The site on quinol monooxygenase YgiN from Burkholderiaceae posed a mixed chemical problem: its helices and neighbouring strands presented charged and hydrogen-bonding groups close beside aliphatic and aromatic ones. The binder was an antibody Fv. All structures and binding outcomes here were computed, with no affinity measurement behind them.

Target sequence: MQAKIAVIGTLRISPQQVRKVIPHLRTLIEASRLHEGCIAYDVAEDCFEPGVIRVSEIWNDRECLESHISHPDVQPWHAALRSFDVLESRYVVLEVSGANVI

Starting design: VH: DVQLQESGPGLVKPSQSLSLTCTVTGYSITSDYYWNWIRQFPGNELEWMGYIDDDGGTDYNPSLKSRISITRDTSKNQFFLQLNPVTTEDTATYYCARRPNGGSLFDYWGQGTLVTVSA VL: DIKMTQSPSLMSASPGEKVTMTCSASSSVYFVYWYQQKPRSSPKPWIYLTDRLESGVPARFSGSGSGTSYSLTISSMEAEDAATYYCQQEFGGLFTFGAGTKLEIK

Numbering runs sequentially along each chain. Binder residues are marked heavy or light, and all others belong to the target. Each trial was made from, and compared with, the best design so far, called the reference.

In trial 1, introducing heavy S104D and light G93E weakened predicted binding. Heavy S104 in CDR-H3 had hydrogen-bonded through its backbone to E66, while light G93 in CDR-L3 had grazed Q75. The variant could not be placed reliably, so repulsion between the new aspartate and E66 remained a guess.

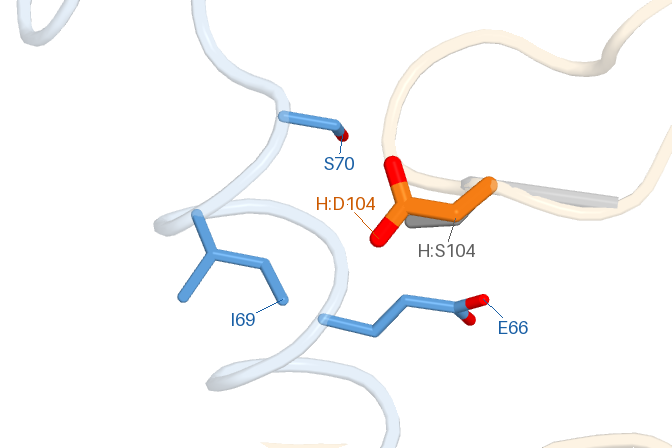
Heavy S104D laid onto the reference pose, with the old side chain gray, the new one orange, and target E66, I69 and S70 blue. In every panel, a dashed line is a polar contact in that particular model; only those that persist from model to model count as bonds in the text.

With light E90D and light F91L applied in trial 2, binding was expected to fall. The original CDR-L3 residues had rested against S70 and H78, respectively. Smaller side chains may have fallen short of them, but no dependable pose emerged to confirm it.

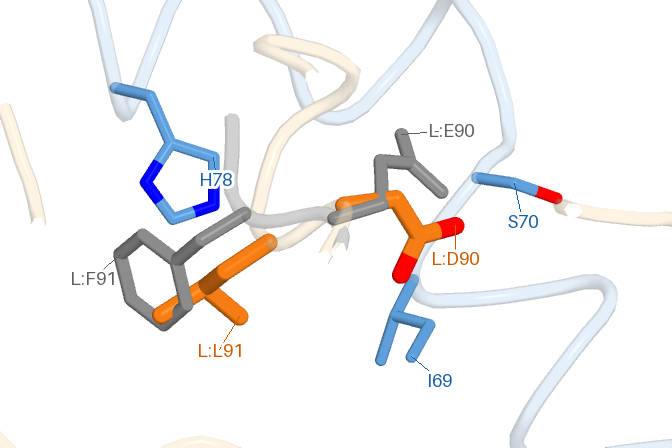
Light E90D and light F91L near target I69, S70 and H78.

In silico, the affinity of trial 3's variant, light S28W with light Y30M, declined. In CDR-L1, light S28 had contacted R90 and Y91 and hydrogen-bonded to the Y91 backbone, and light Y30 had covered L65 and I69. The edits removed a hydroxyl at one position and a ring at the other, and the new contacts were unresolved.

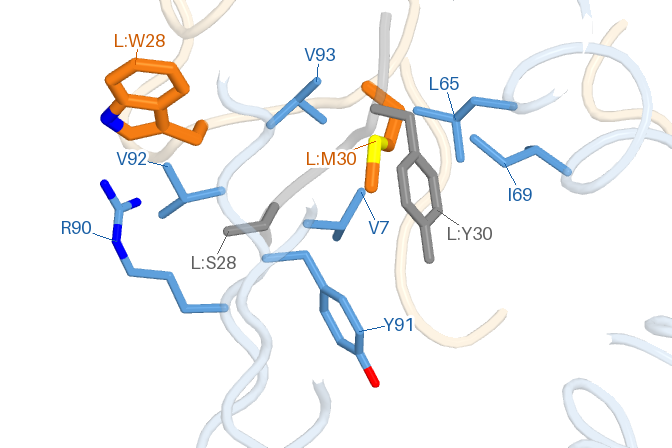
Light S28W and light Y30M near target L65, I69, R90 and Y91.

Trial 4 looked at light S28A with light Y30S, and the prediction was reduced binding. The pose was again uncertain, though serine was probably too small and polar to cover L65 and I69, and alanine lacked the hydroxyl that had bonded to Y91.

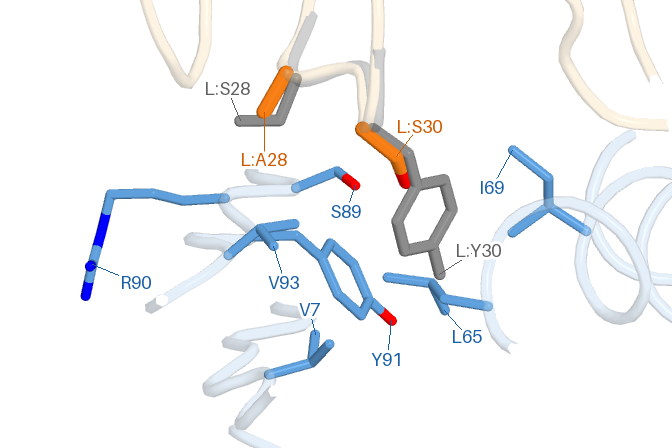
Light S28A and light Y30S laid onto the reference pose, near target L65, I69 and Y91.

In trial 5, light G92L made the design bind far better in the model. Glycine had only brushed Q75, H78 and R82, whereas leucine settled against H78 and L81, plausibly filling a vacant hydrophobic patch. Heavy Y34 gained a hydrogen bond to the S70 backbone, heavy D59 a salt bridge with R82, and light Y30 contact with V93. Light F91 left H78, and light R52 stopped packing against R62. This variant became the reference.

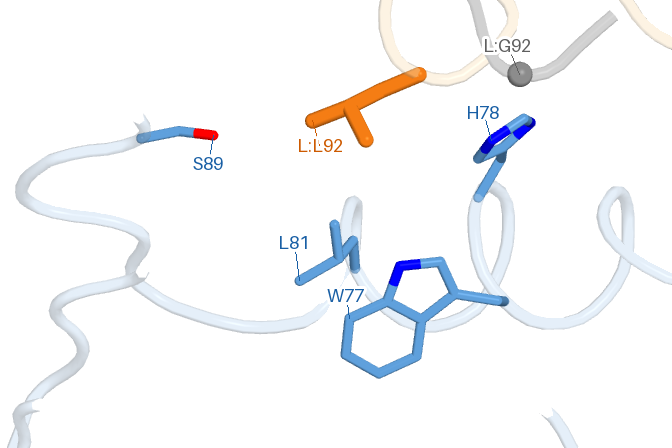
Light G92L near target W77, H78, L81 and S89.

When light F91L and light G93S were introduced in trial 6, predicted binding weakened sharply. Light F91 had by now lain against strand residues S89 and Y91, but leucine held no lasting contact. The serine kept glycine's backbone bond to H78 and added hydrogen bonds to Q75 and H78, while heavy Y34 lost S70. The added polar contacts apparently could not offset the losses.

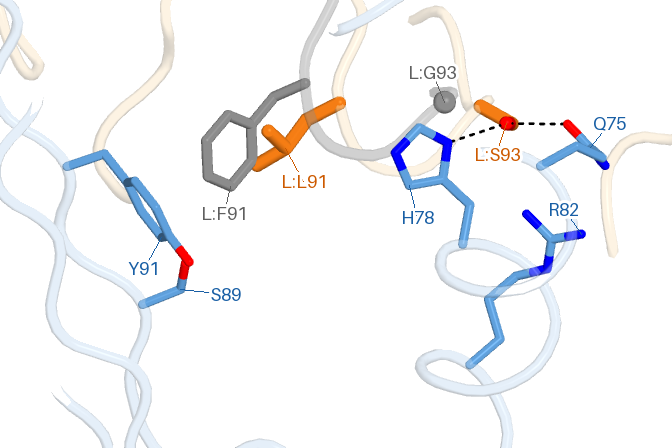
Light F91L and light G93S near target Q75, H78, S89 and Y91.

With heavy N101R applied in trial 7, modelled binding stayed about the same. The CDR-H3 asparagine had leaned on P72, which arginine only skimmed, and the new charge found no partner. The edit was not kept.

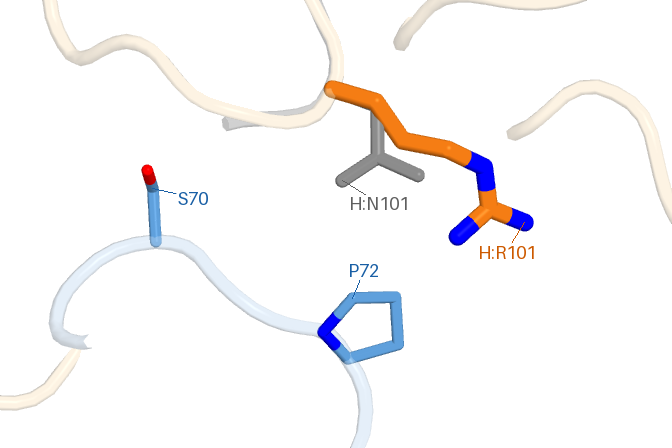
Heavy N101R near target S70 and P72.

In trial 8, the light Y30M variant's computed affinity declined steeply. Tyrosine had spanned L65, I69 and V93, and methionine yielded no trustworthy pose. This lone edit suggested that the patch needed a broad, rigid ring more than hydrophobicity alone.

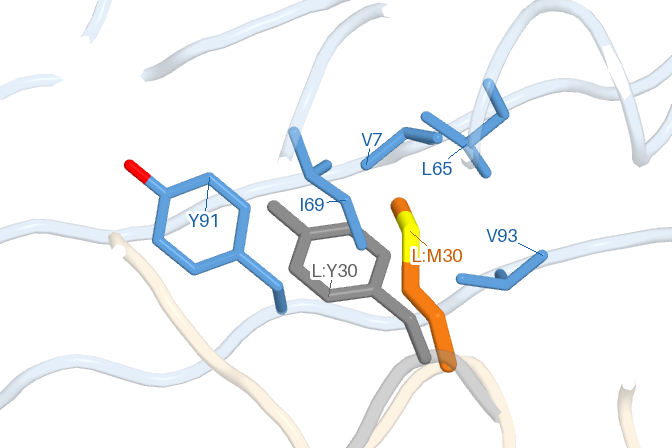
Light Y30M laid onto the reference pose, near target L65, I69 and V93.

Trial 9 examined heavy Y34F with light Y33A, and predicted binding was reduced. In CDR-H1, phenylalanine touched P72 but lacked the hydroxyl that had bonded to the S70 backbone. In CDR-L1, alanine gave up both a hydrogen bond and packing with E66. Either loss could have mattered, despite new contacts from heavy G102 to S70 and light L94 to R82.

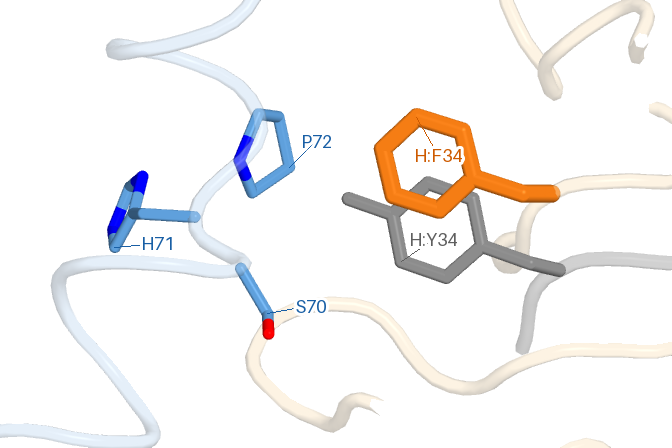
Heavy Y34F near target S70, H71 and P72.

In trial 10, heavy S104I and light S28L made the design a better predicted binder. Isoleucine traded a backbone bond to E66 for packing against E66 and I69, although light F31 lost E66. Leucine lay against R90 and Y91, where serine had by then scarcely reached Y91. Added nonpolar contact at either position may have helped, and both edits joined light G92L in the reference.

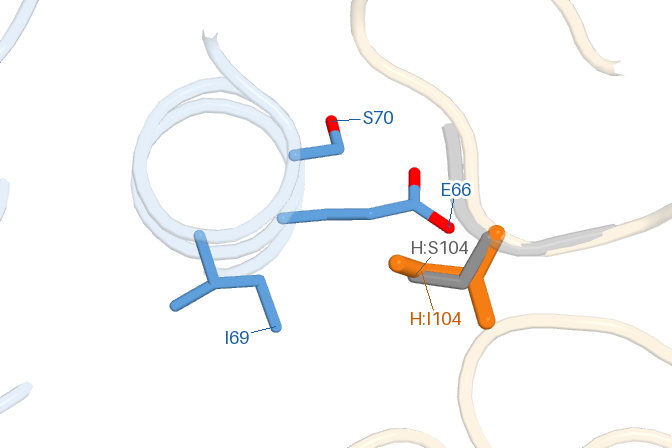
Heavy S104I near target E66, I69 and S70.

When trial 11 introduced heavy G103P and light Y30W, modelled binding was greatly weakened. Heavy G103 had bonded through its backbone to S70, and light Y30 had covered L65, I69 and V93. Proline may have distorted the loop, or tryptophan crowded the patch, but the pose was too uncertain to tell.

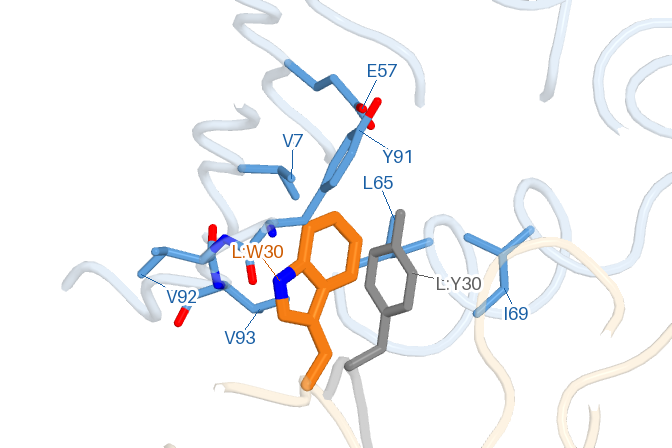
Light Y30W laid onto the reference pose, near target L65, I69, Y91 and V93.

With heavy D59S and light F91Y applied in trial 12, expected binding was reduced. In CDR-H2, serine replaced the salt bridge to R82 with a glancing contact. The tyrosine stayed against target S89 and Y91 and added a hydrogen bond to S89, while light Y30 shifted from L65 to target Y91. The lost charge pair was a plausible cause, though it was not isolated.

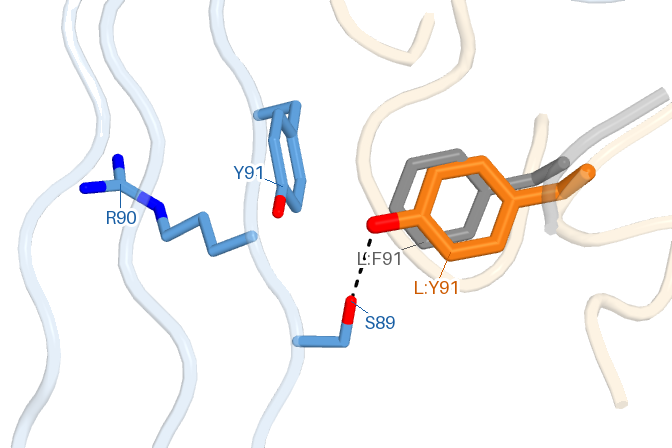
Light F91Y near target S89, R90 and Y91.

In silico, the affinity of trial 13's variant, heavy G102T with light Y33R, fell far below the reference. Threonine kept the backbone bond to S70, and arginine swapped tyrosine's hydrogen bond and packing with E66 for a salt bridge. CDR-H3 gained backbone bonds, while heavy Y51 lost Q75 and light Y30 lost L65. These mixed changes did not explain so large a drop.

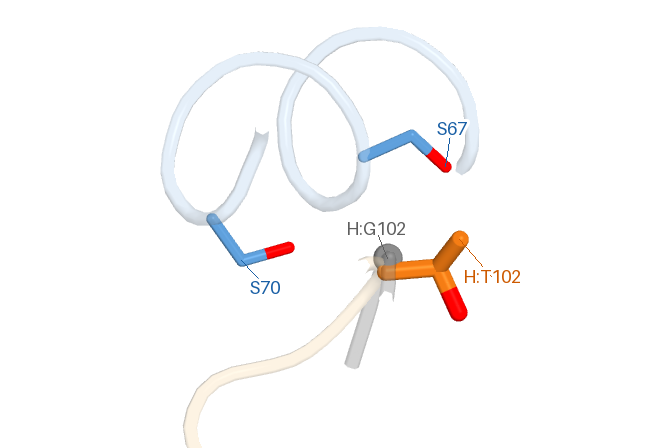
Heavy G102T near target S67 and S70.

Trial 14 looked at heavy G103S with heavy I104K, and the prediction was much weaker binding. Glycine had bonded to S70 and isoleucine had rested on E66 and I69, but their replacements could not be located with confidence. Lysine may have suited I69 poorly, despite the acidic E66 nearby.

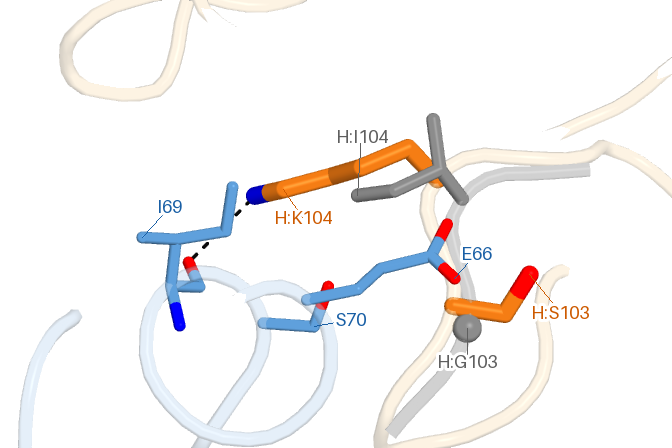
Heavy G103S and heavy I104K near target E66, I69 and S70.

In trial 15, heavy G103I and light L28F made the design bind worse in the model. Isoleucine preserved the backbone bond to S70, and phenylalanine met Y91 and V92 where leucine had met R90 and Y91. Heavy I104 and light F31 even gained interactions with E66, so the contacts gave no clear reason.

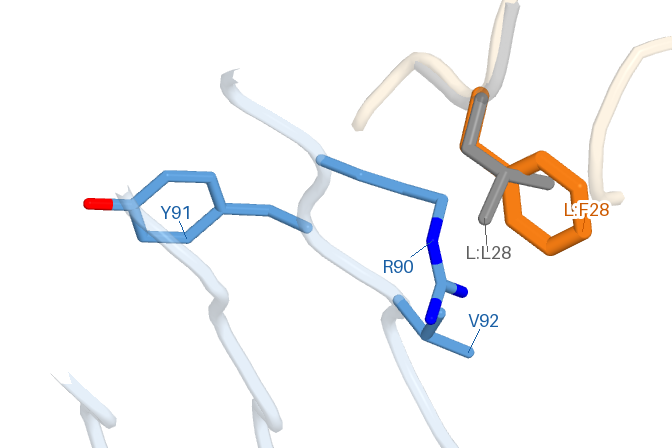
Light L28F near target R90, Y91 and V92.

When light L49T and light E90L were introduced in trial 16, predicted binding weakened greatly. In CDR-L2, threonine kept the backbone bond to R62 but lost leucine's packing against R62, E63 and E66. Light E90 had grazed I69 and H78, and its replacement met S70. Heavy Y34, heavy Y51 and heavy N101 lost their contacts with S70, Q75 and P72, suggesting a wider shift.

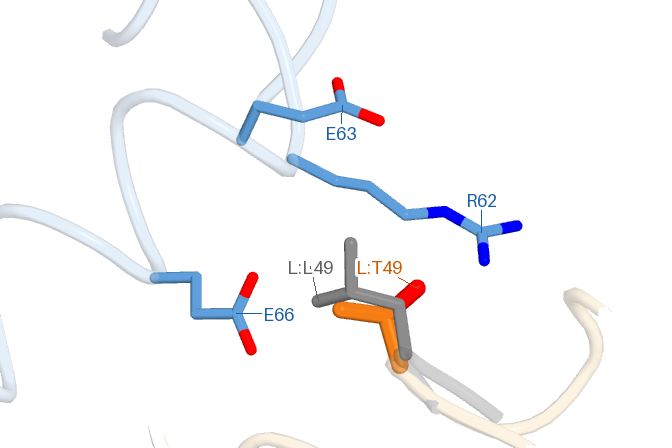
Light L49T near target R62, E63 and E66.

With heavy G102D and light E90L applied in trial 17, computed binding was enhanced. Aspartate rested on S67 in place of glycine's backbone bond to S70, and S70 instead bonded to heavy R99 and the backbones of heavy P100 and heavy N101. Light L90 now lay against I69, a natural partner for leucine, although heavy Y51 lost Q75. Both edits entered the reference. Since light E90L had also appeared in trial 16, the accompanying edit seemed to decide the direction.

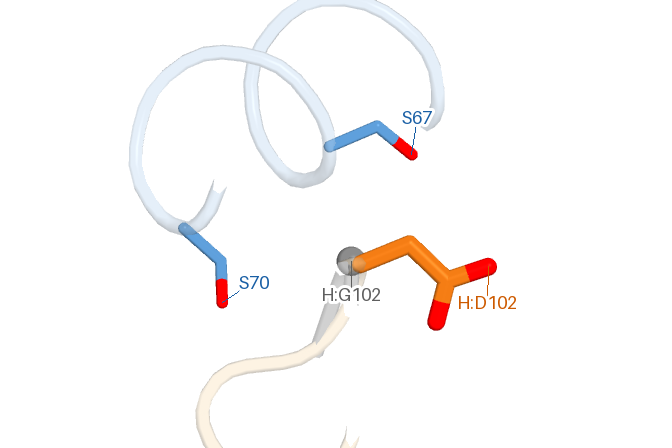
Heavy G102D near target S67 and S70.

In trial 18, the computed affinity of the heavy N101R and heavy I104S variant declined. Arginine stayed on P72 but lost the backbone bond to S70. Serine exchanged packing against E66 and I69 for hydrogen bonds to E66 and S70. Heavy R99 and heavy P100 also let go of S70, so lost packing and a disturbed network may both have contributed.

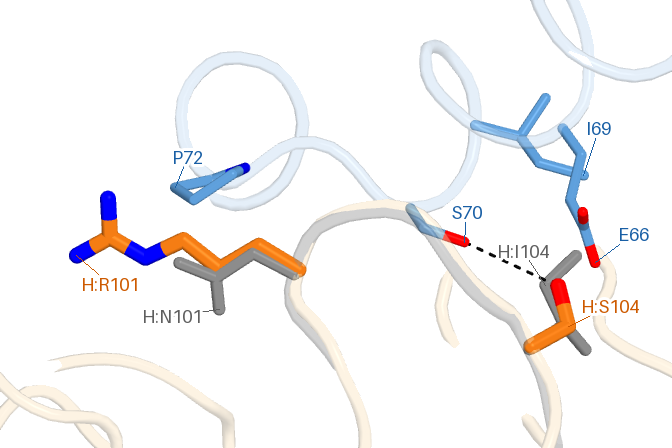
Heavy N101R and heavy I104S near target E66, I69, S70 and P72.

The best design overall came from trial 17 and was predicted to bind far better than the start. It carried heavy G102D, heavy S104I, light S28L, light E90L and light G92L.

Final design: VH: DVQLQESGPGLVKPSQSLSLTCTVTGYSITSDYYWNWIRQFPGNELEWMGYIDDDGGTDYNPSLKSRISITRDTSKNQFFLQLNPVTTEDTATYYCARRPNDGILFDYWGQGTLVTVSA VL: DIKMTQSPSLMSASPGEKVTMTCSASSLVYFVYWYQQKPRSSPKPWIYLTDRLESGVPARFSGSGSGTSYSLTISSMEAEDAATYYCQQLFLGLFTFGAGTKLEIK

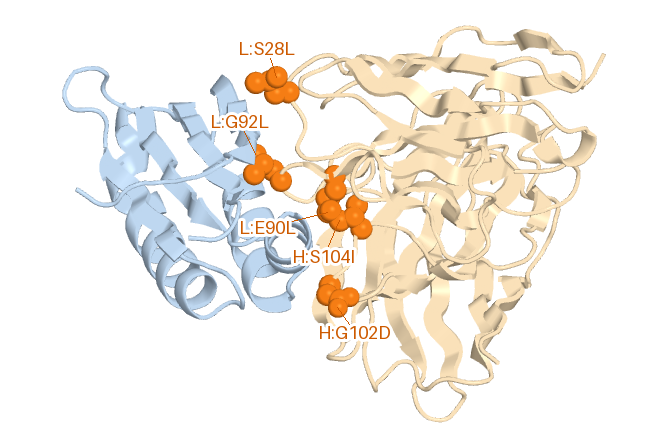
The whole final complex, with the target pale blue, the binder pale orange, and side chains changed from the start as orange spheres.

The predictions favored hydrophobic coverage framed by polar contacts. The clearest evidence, from single edits, supported leucine at light 92 against H78 and L81, and tyrosine at light 30 over L65, I69 and V93. Paired edits pointed less directly to isoleucine at heavy 104, leucine at light 28 and light 49, and phenylalanine at light 91. Leucine at light 90 was favored in combination with aspartate at heavy 102. On the polar side, the preferred design kept tyrosines at light 33 and heavy 34 for E66 and S70, aspartate at heavy 59 for R82, and a CDR-H3 backbone bonded to S70.

The predictions disfavored variants that shrank the main packing residues, put a charge at heavy 104, or replaced the glycines at heavy 103 and light 93, although these changes were nearly always tested in pairs. An extra hydrogen bond or salt bridge was no assurance of better predicted binding when established contacts were given up alongside it.